Student: How does this antibody Fv sit on its target, a glutaredoxin family protein from Ignavibacteriota?

Starting design: VH: QVQLVQSGAEVKKPGASVKVSCKASGYTFTDDQISWVRQAPGQGIEWMGWIYPGSDKTNYAQKVQGRVTMTTDRSTSTAYMDLRSLRSDDTAVYYCARNKLPDGYDPDDDYGMDVWGQGTTVTVSS VL: DVVMTQSPLSLPVTLGQPASISCRSSQSVLFYSGNNDLNWFQQRPGQSPRRLIYKVSNLASGVPDRFSGSGSGTDFTLKISRVEAEDVGFYYCMQSDNLYSTFGGGTKVEIK

Target: MENITVYSTTWCGDCRRTKRFLNDRGISFEEIDIDQDPASAQRVIDWSGGRRVIPTIKIDCESKPAAVILHNPPLAALAEVLGL

Computed backbone of the complex, before any changes:
């Protein structure tokens, strides 16, 4: 079981593309608009080592001890991580 | 057809401000970003920033941060770039461009700075 | 900050011959994204810029197929297979991410 969170903004083209890809495949995700959530914006920056990278995709899998954090990944790489 | 029409040429003195307009037509104004760039005489193109009319979110180039304000009027589909505390090295042609955002993830999807305004010459001289 | 460096700065060309313009970024454009958001623009004398190439190698609508783009990572190339008189002007590469855009310094193409 995977819990997916997409950290995004409304003005981001890559965010639109990623969300459209997930939606077309019926994949559920929580969406956080980091323009509206400073704590989440800071987490995104911390995960990237200092850059506000969007979209940032956090994937929590029950079979793994740590979340996978993807920084604006190519859709092929996102698909691979998700077993698509 | 998508079109961006800019305001006319301006002559200003150092220390003044200039506000350039960019009227958009032929698409849904709130769907895409408007980018602003400038080009000094005989020089290359310098990116100044963008505004997203859907939320009025802005992002400015570091060089002009603190002197520039970008705004929109959604009722007239017009973007504005206001540059304050003008100096002689702000003399340039100023362009707006639509930064078209993708609608999906099709590899053939055509997005980016696809439509440009005609340019607005701003001259800053004593 | 990403710096985009073009070479050559001036490119005299013979009509009908190929031409090649190089663009190099100070940082890989693929580091945090698989999206190659590298663009090429043409600016004819006295005109606004016109987009030629988007996403490294995609030809913009209405652009002749004698133009092509290639490259990856930090090194990108615009090629004109057979230069025509209307190709005179300035050419710029531009790298974008979701926040910033950075133009190269430009390459002047002129007929010798």
């Amino acid at each position: 079981m995977e819990n997916i969170t997409v950290y995004s903004t409304t003005w981001c083209g890559d965010c639109r593309r990623t969300k459209r890809f997930l939606n077309d495949r019926g994949i559920s995700f929580e969406e956080i608009d980091i323009d509206q959530d400073p704590a989440s914006a800071q987490r995104v920056i911390d995960w990237s080592g200092g850059r506000r990278v969007i979209p940032t995709i956090k994937i929590d899998c029950e079979s793994k001890p740590a979340a996978v954090i993807l920084h604006n990944p190519p859709l092929a790489a996102l698909a691979e991580v998700l077993g698509l | 057809q998508v079109q961006l029409v800019q305001s006319g040429a301006e002559v200003k003195k150092p220390g003044a401000s200039v506000k350039v307009s960019c009227k958009a037509s032929g698409y849904t104004f709130t769907d895409d970003q408007i980018s602003w760039v400038r080009q000094a005489p005989g020089q290359g193109i310098e990116w100044m920033g963008w505004i997203y009319p859907g939320s009025d979110k802005t992002n400015y180039a570091q060089k002009v941060q603190g002197r520039v304000t970008m705004t929109t009027d959604r009722s007239t589909s017009t973007a504005y770039m206001d540059l304050r505390s003008l100096r002689s090295d702000d003399t340039a042609v100023y362009y707006c461009a639509r930064n078209k955002l993708p609608d999906g993830y099709d590899p053939d999807d055509d997005y980016g700075m696809d439509v440009w305004g005609q340019g607005t010459t701003v001259t800053v001289s004593s | 900050d990403v710096v985009m460096t073009q070479s050559p700065l001036s490119l005299p060309v013979t009509l009908g011959q190929p031409a090649s313009i190089s663009c190099r970024s100070s940082q890989s454009v693929l580091f945090y994204s698989g999206n190659n958001d590298l663009n090429w623009f043409q600016q004819r004398p006295g005109q606004s810029p016109r987009r030629l190439i988007y996403k490294v190698s995609n030809l913009a609508s209405g652009v002749p197929d004698r133009f092509s783009g290639s490259g990856s990572g930090t090194d990108f190339t615009l090629k004109i297979s057979r230069v025509e008189a209307e190709d005179v002007g300035f050419y710029y590469c531009m790298q974008s991410d979701n926040l910033y855009s950075t133009f190269g310094g430009g390459t002047k193409v002129e007929i010798k």

Tutor: Binder residues carry HC or LC for heavy or light chain, numbered sequentially along each; unprefixed residues are the target's. HC W50, HC Y52 and LC L99 gather around W11, LC N98 hydrogen-bonds to D14, and HC Y105 lies against the helical stretch from R17 to R25. All structures and binding changes here are computed predictions, not laboratory measurements.

Student: What happens in the first trial, HC W50->H/HC K57->L?

Tutor: Both original residues touch W11, and the lysine forms a salt bridge with D35 while sitting near positive R52. The pair is predicted to be severely damaging. No reliable pose emerges, so poorer packing around W11 is only a possible cause.

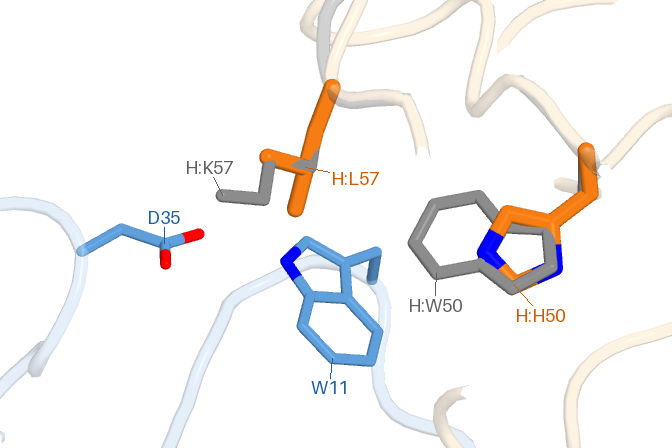
HC W50->H/HC K57->L overlaid on the earlier pose, with old side chains gray, new ones orange, and target W11 and D35 blue. Each close-up shows one of several predicted models, with close polar atoms joined by dashes; the text follows the consensus of the predictions, so the two can differ.

Student: And HC Y52->S/LC N98->Y?

Tutor: HC Y52 contacts T10, W11 and R16; LC N98 touches C12 and hydrogen-bonds to D14 and the I54 backbone. This too is predicted to be very damaging. The pose is uncertain, perhaps because two anchors change together.

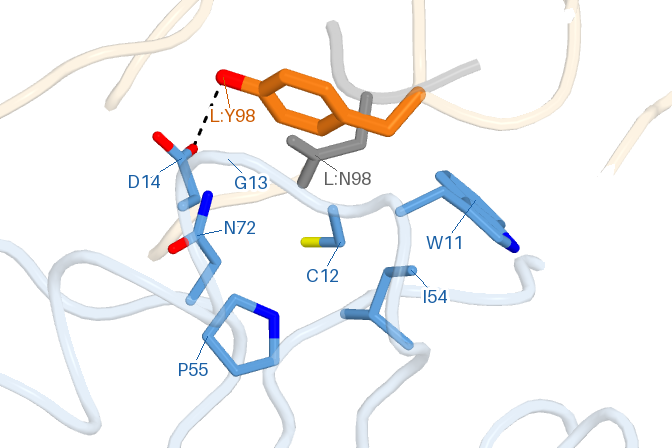
LC N98->Y with target C12, D14 and I54.

Student: What about HC K57->H/LC G34->P?

Tutor: The lysine contacts W11 and D35, while the glycine only grazes P74. The change is predicted to be advantageous, making this the incumbent, the design that later substitutions build on. Histidine keeps the W11 contact without the salt bridge, proline rests on P74, and its loop gains hydrogen bonds to N72 and D14. Less repulsion from R52 or a stiffer loop could be responsible.

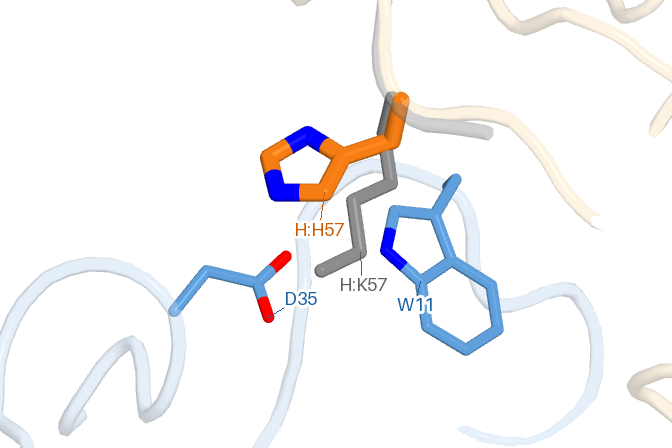
HC K57->H with target W11 and D35.

Student: How does HC Y105->E/LC N98->L fare?

Tutor: The tyrosine lies against R17, R20, F21 and L75 and hydrogen-bonds to D24 and R25; the asparagine holds D14 and I54. Replacing both is predicted to be highly damaging. There is no dependable pose, but glutamate lacks the ring and leucine the polar amide that these sites probably need.

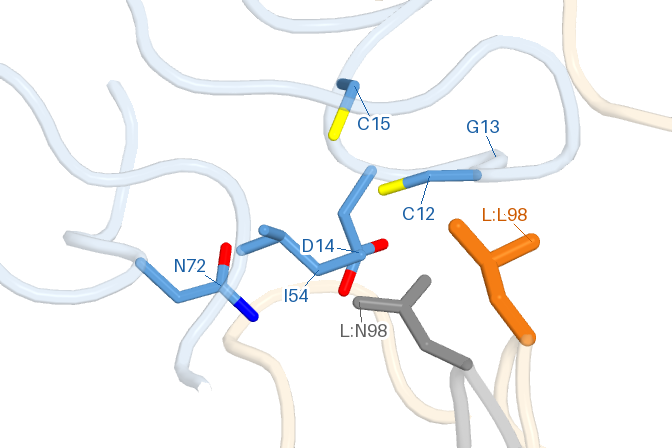
LC N98->L overlaid on the earlier pose, with target D14 and I54.

Student: And HC G104->Q/HC Y105->W/LC N35->Q?

Tutor: The glycine skims R17 and R20, the tyrosine covers its helical patch, and the asparagine bonds to D14 and R17. Together these are predicted to be strongly damaging. LC Q35 keeps both partners, but tryptophan finds no stable contact, although its loop gains bonds to R16 and R20. Added bulk may displace that loop.

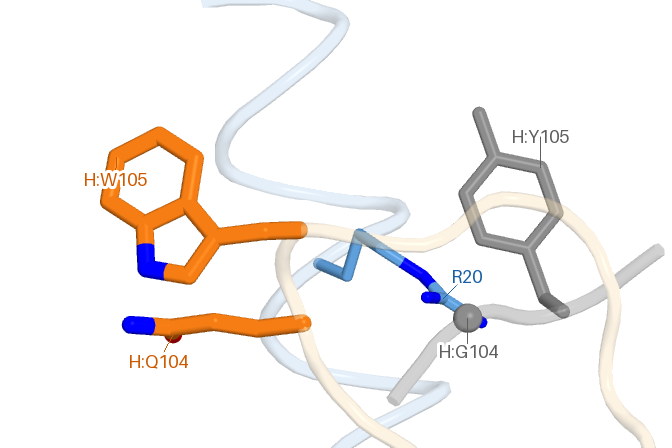
HC G104->Q/HC Y105->W near target R20, with the old binder overlaid on the new pose.

Student: What does HC P107->E/LC L99->E do?

Tutor: The proline has no lasting contact, and the leucine touches W11. This pair is predicted to be advantageous and joins the incumbent. LC E99 still touches W11 and adds a salt bridge to R52, while HC E107 stays free. Charge pairing is a plausible reason, though neither substitution is tested alone.

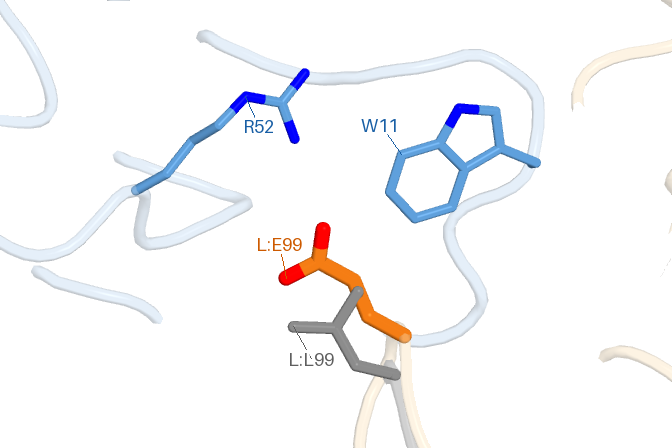
LC L99->E with target W11 and R52.

Student: What of HC Y105->D/LC N98->P?

Tutor: The tyrosine spans the patch around F21, and the asparagine contacts C12, D14 and I54. The result is predicted to be severely damaging. Aspartate keeps only a salt bridge to R25, and proline merely touches I54. One charge pair apparently cannot replace the lost packing and hydrogen bonds.

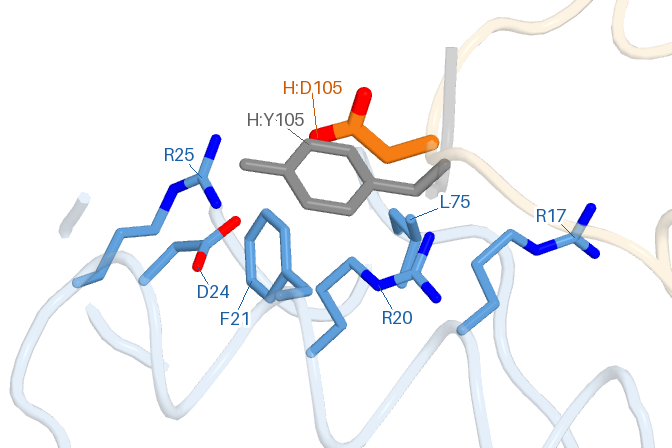
HC Y105->D with target F21, D24 and R25.

Student: And HC P102->R/HC D103->Q?

Tutor: The proline rests on G13 and R17, and the aspartate's backbone bonds to R20. These substitutions are predicted to be very damaging. The R20 bond survives, but arginine sits near positive R17, and HC Y105 loses its backbone hydrogen bond with R17. Repulsion or lost rigidity may be the cause.

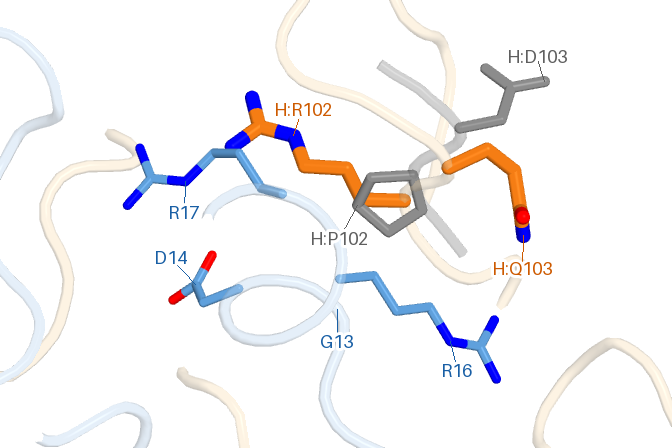
HC P102->R/HC D103->Q with target G13 and R17.

Student: How about HC Q33->L/HC Y105->D/LC F31->Y?

Tutor: The glutamine bonds to the W11 backbone, the tyrosine covers the helix, and the phenylalanine leans on R51. The combination is predicted to be damaging. Leucine loses that bond, while LC Y31 gains a backbone hydrogen bond with R51. Aspartate touches F21 and pairs with R25 but approaches negative D24, probably a poor exchange for the ring.

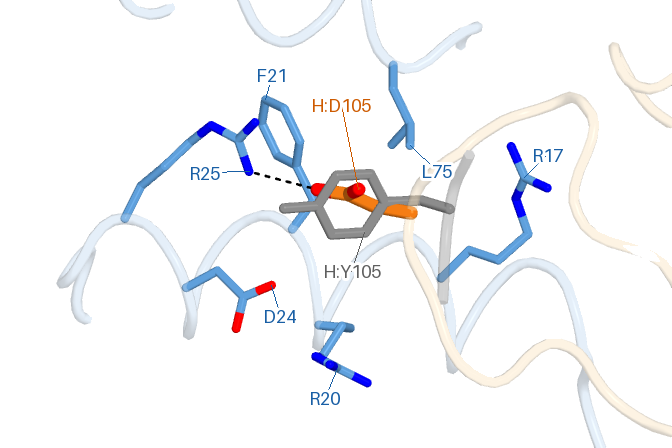
HC Y105->D beside target F21, D24 and R25.

Student: What comes of HC G104->T/LC F31->Y?

Tutor: The glycine brushes R17 and R20, and the phenylalanine contacts R51. The pair is predicted to be tolerated, with essentially no change, so the incumbent stays. Threonine grazes R17 and tyrosine grazes R51, which suggests neither adds much here.

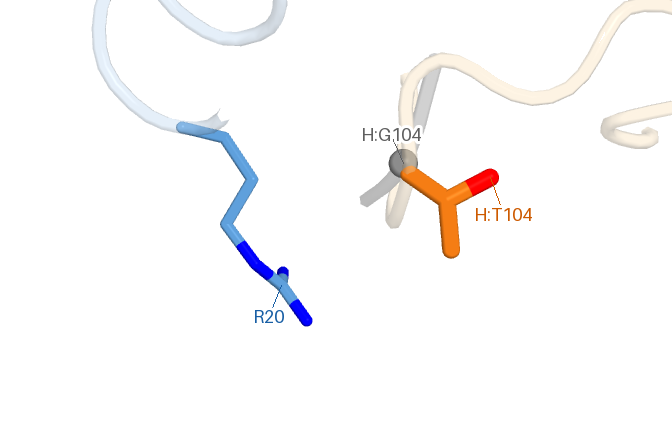
HC G104->T with target R20.

Student: And HC Y52->H/HC H57->G/LC N98->Y?

Tutor: Both HC residues touch W11, the tyrosine also reaching T10 and R16, while the asparagine holds D14 and I54. This trial is predicted to be damaging. The binder adopts a different pose, with HC H52 on R25 and LC Y98 on N23, presumably because its original anchors are disrupted.

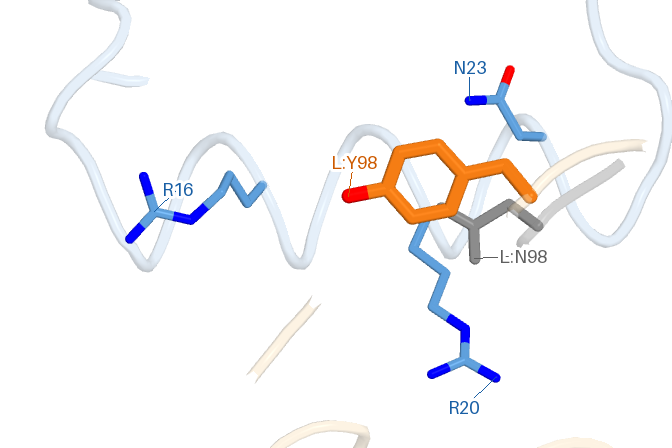
LC N98->Y near target R16, R20 and N23, with the old binder overlaid on the new pose.

Student: What about HC P102->R/HC D103->F?

Tutor: The proline contacts G13 and R17, and the aspartate's backbone engages R20. Exchanging them is predicted to be strongly damaging. Phenylalanine lies against R20 without the hydrogen bond, and arginine again crowds R17. Both trials at these positions add a base and remove an acid, which likely suits this arginine-rich helix poorly.

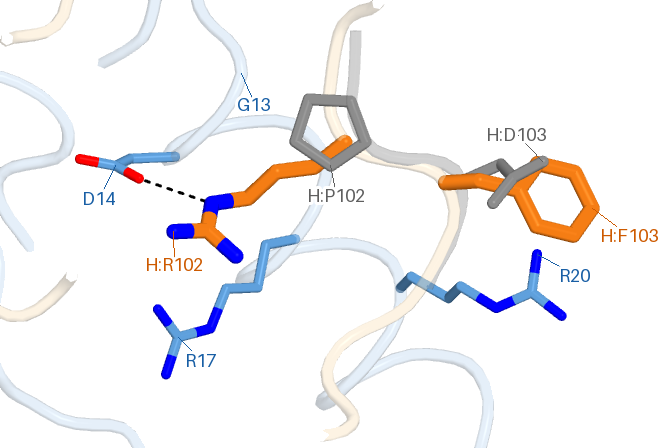
HC P102->R/HC D103->F with target G13, R17 and R20.

Student: How does HC Q33->L/HC S55->N/LC F31->Y fare?

Tutor: The glutamine bonds to the W11 backbone, the serine scarcely reaches T10, and the phenylalanine touches R51. The set is predicted to be advantageous and is carried forward. HC N55 hydrogen-bonds to T10, LC Y31 stays on R51, and HC L33 only grazes W11. Asparagine's longer reach may help, but its contribution is not isolated.

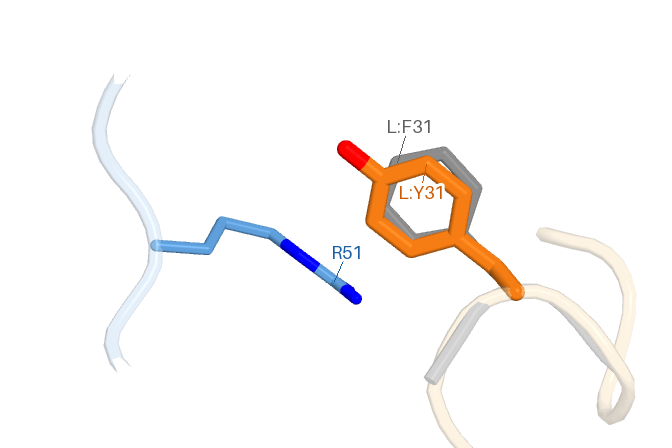
LC F31->Y with target R51.

Student: And HC Y105->D/HC D108->N/LC S33->N?

Tutor: The tyrosine covers its usual patch, HC D108 has no stable contact, and the serine bonds to D14. The outcome is predicted to be damaging. LC N33 keeps the D14 bond, but LC N35 loses its own. HC D105 pairs with R25 yet again sits near D24, which may outweigh new contacts from HC E107 to P74 and L75.

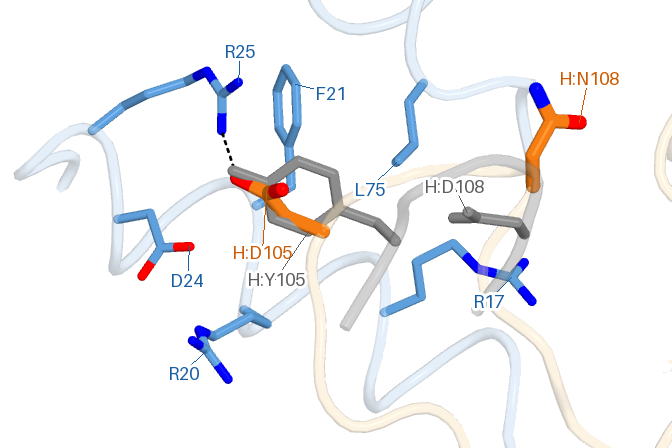
HC Y105->D/HC D108->N with target R20, D24, R25 and L75.

Student: What does HC Y105->D/LC N98->P do on this incumbent?

Tutor: The original residues still hold the helical patch and the site around D14 and I54. The pair is again predicted to be severely damaging. Aspartate reaches R20, F21 and R25 but faces D24, while proline touches W11 and I54 without hydrogen bonding. The milder losses in other HC Y105->D combinations suggest that proline adds its own cost.

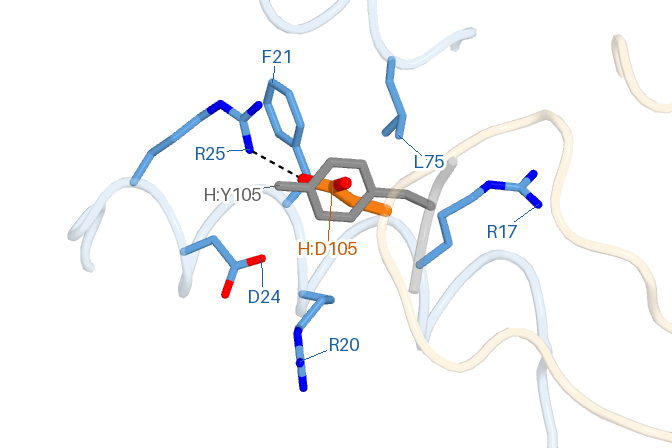
HC Y105->D among target R20, F21, D24 and R25.

Student: Which design is best overall?

Tutor: It carries HC Q33->L/HC S55->N/HC K57->H/HC P107->E/LC F31->Y/LC G34->P/LC L99->E. Its predicted binding is far better than the starting design's, and its interface is modelled with confidence.

Its sequence: VH: QVQLVQSGAEVKKPGASVKVSCKASGYTFTDDLISWVRQAPGQGIEWMGWIYPGNDHTNYAQKVQGRVTMTTDRSTSTAYMDLRSLRSDDTAVYYCARNKLPDGYDEDDDYGMDVWGQGTTVTVSS VL: DVVMTQSPLSLPVTLGQPASISCRSSQSVLYYSPNNDLNWFQQRPGQSPRRLIYKVSNLASGVPDRFSGSGSGTDFTLKISRVEAEDVGFYYCMQSDNEYSTFGGGTKVEIK

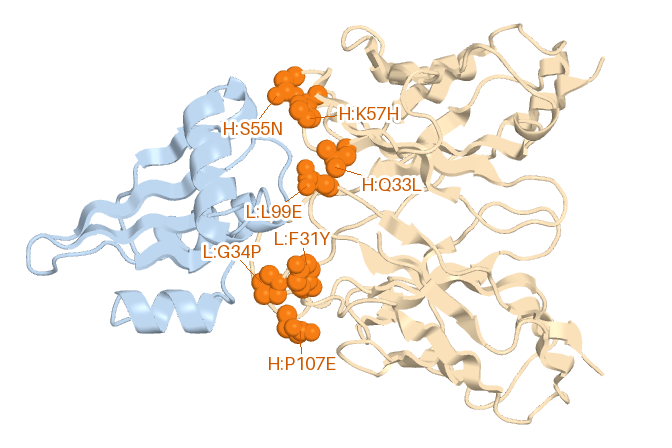
The whole final complex, with the target pale blue, the binder pale orange and the substituted side chains as orange spheres.

Student: So what does this target want from a binder?

Tutor: The predictions favor aromatic rings at HC 50, HC 52 and HC 57 around W11, a tyrosine at HC 105 that both packs and hydrogen-bonds along the helix, and an asparagine at LC 98 for D14 and I54. They also favor glutamate at LC 99 facing R52, asparagine at HC 55 reaching T10, and prolines at HC 102 and LC 34. They disfavor positive charge beside R17, an acid or a bulkier ring at HC 105, and losing the amide at LC 98. Since the substitutions always come in groups, each single-position preference remains an inference.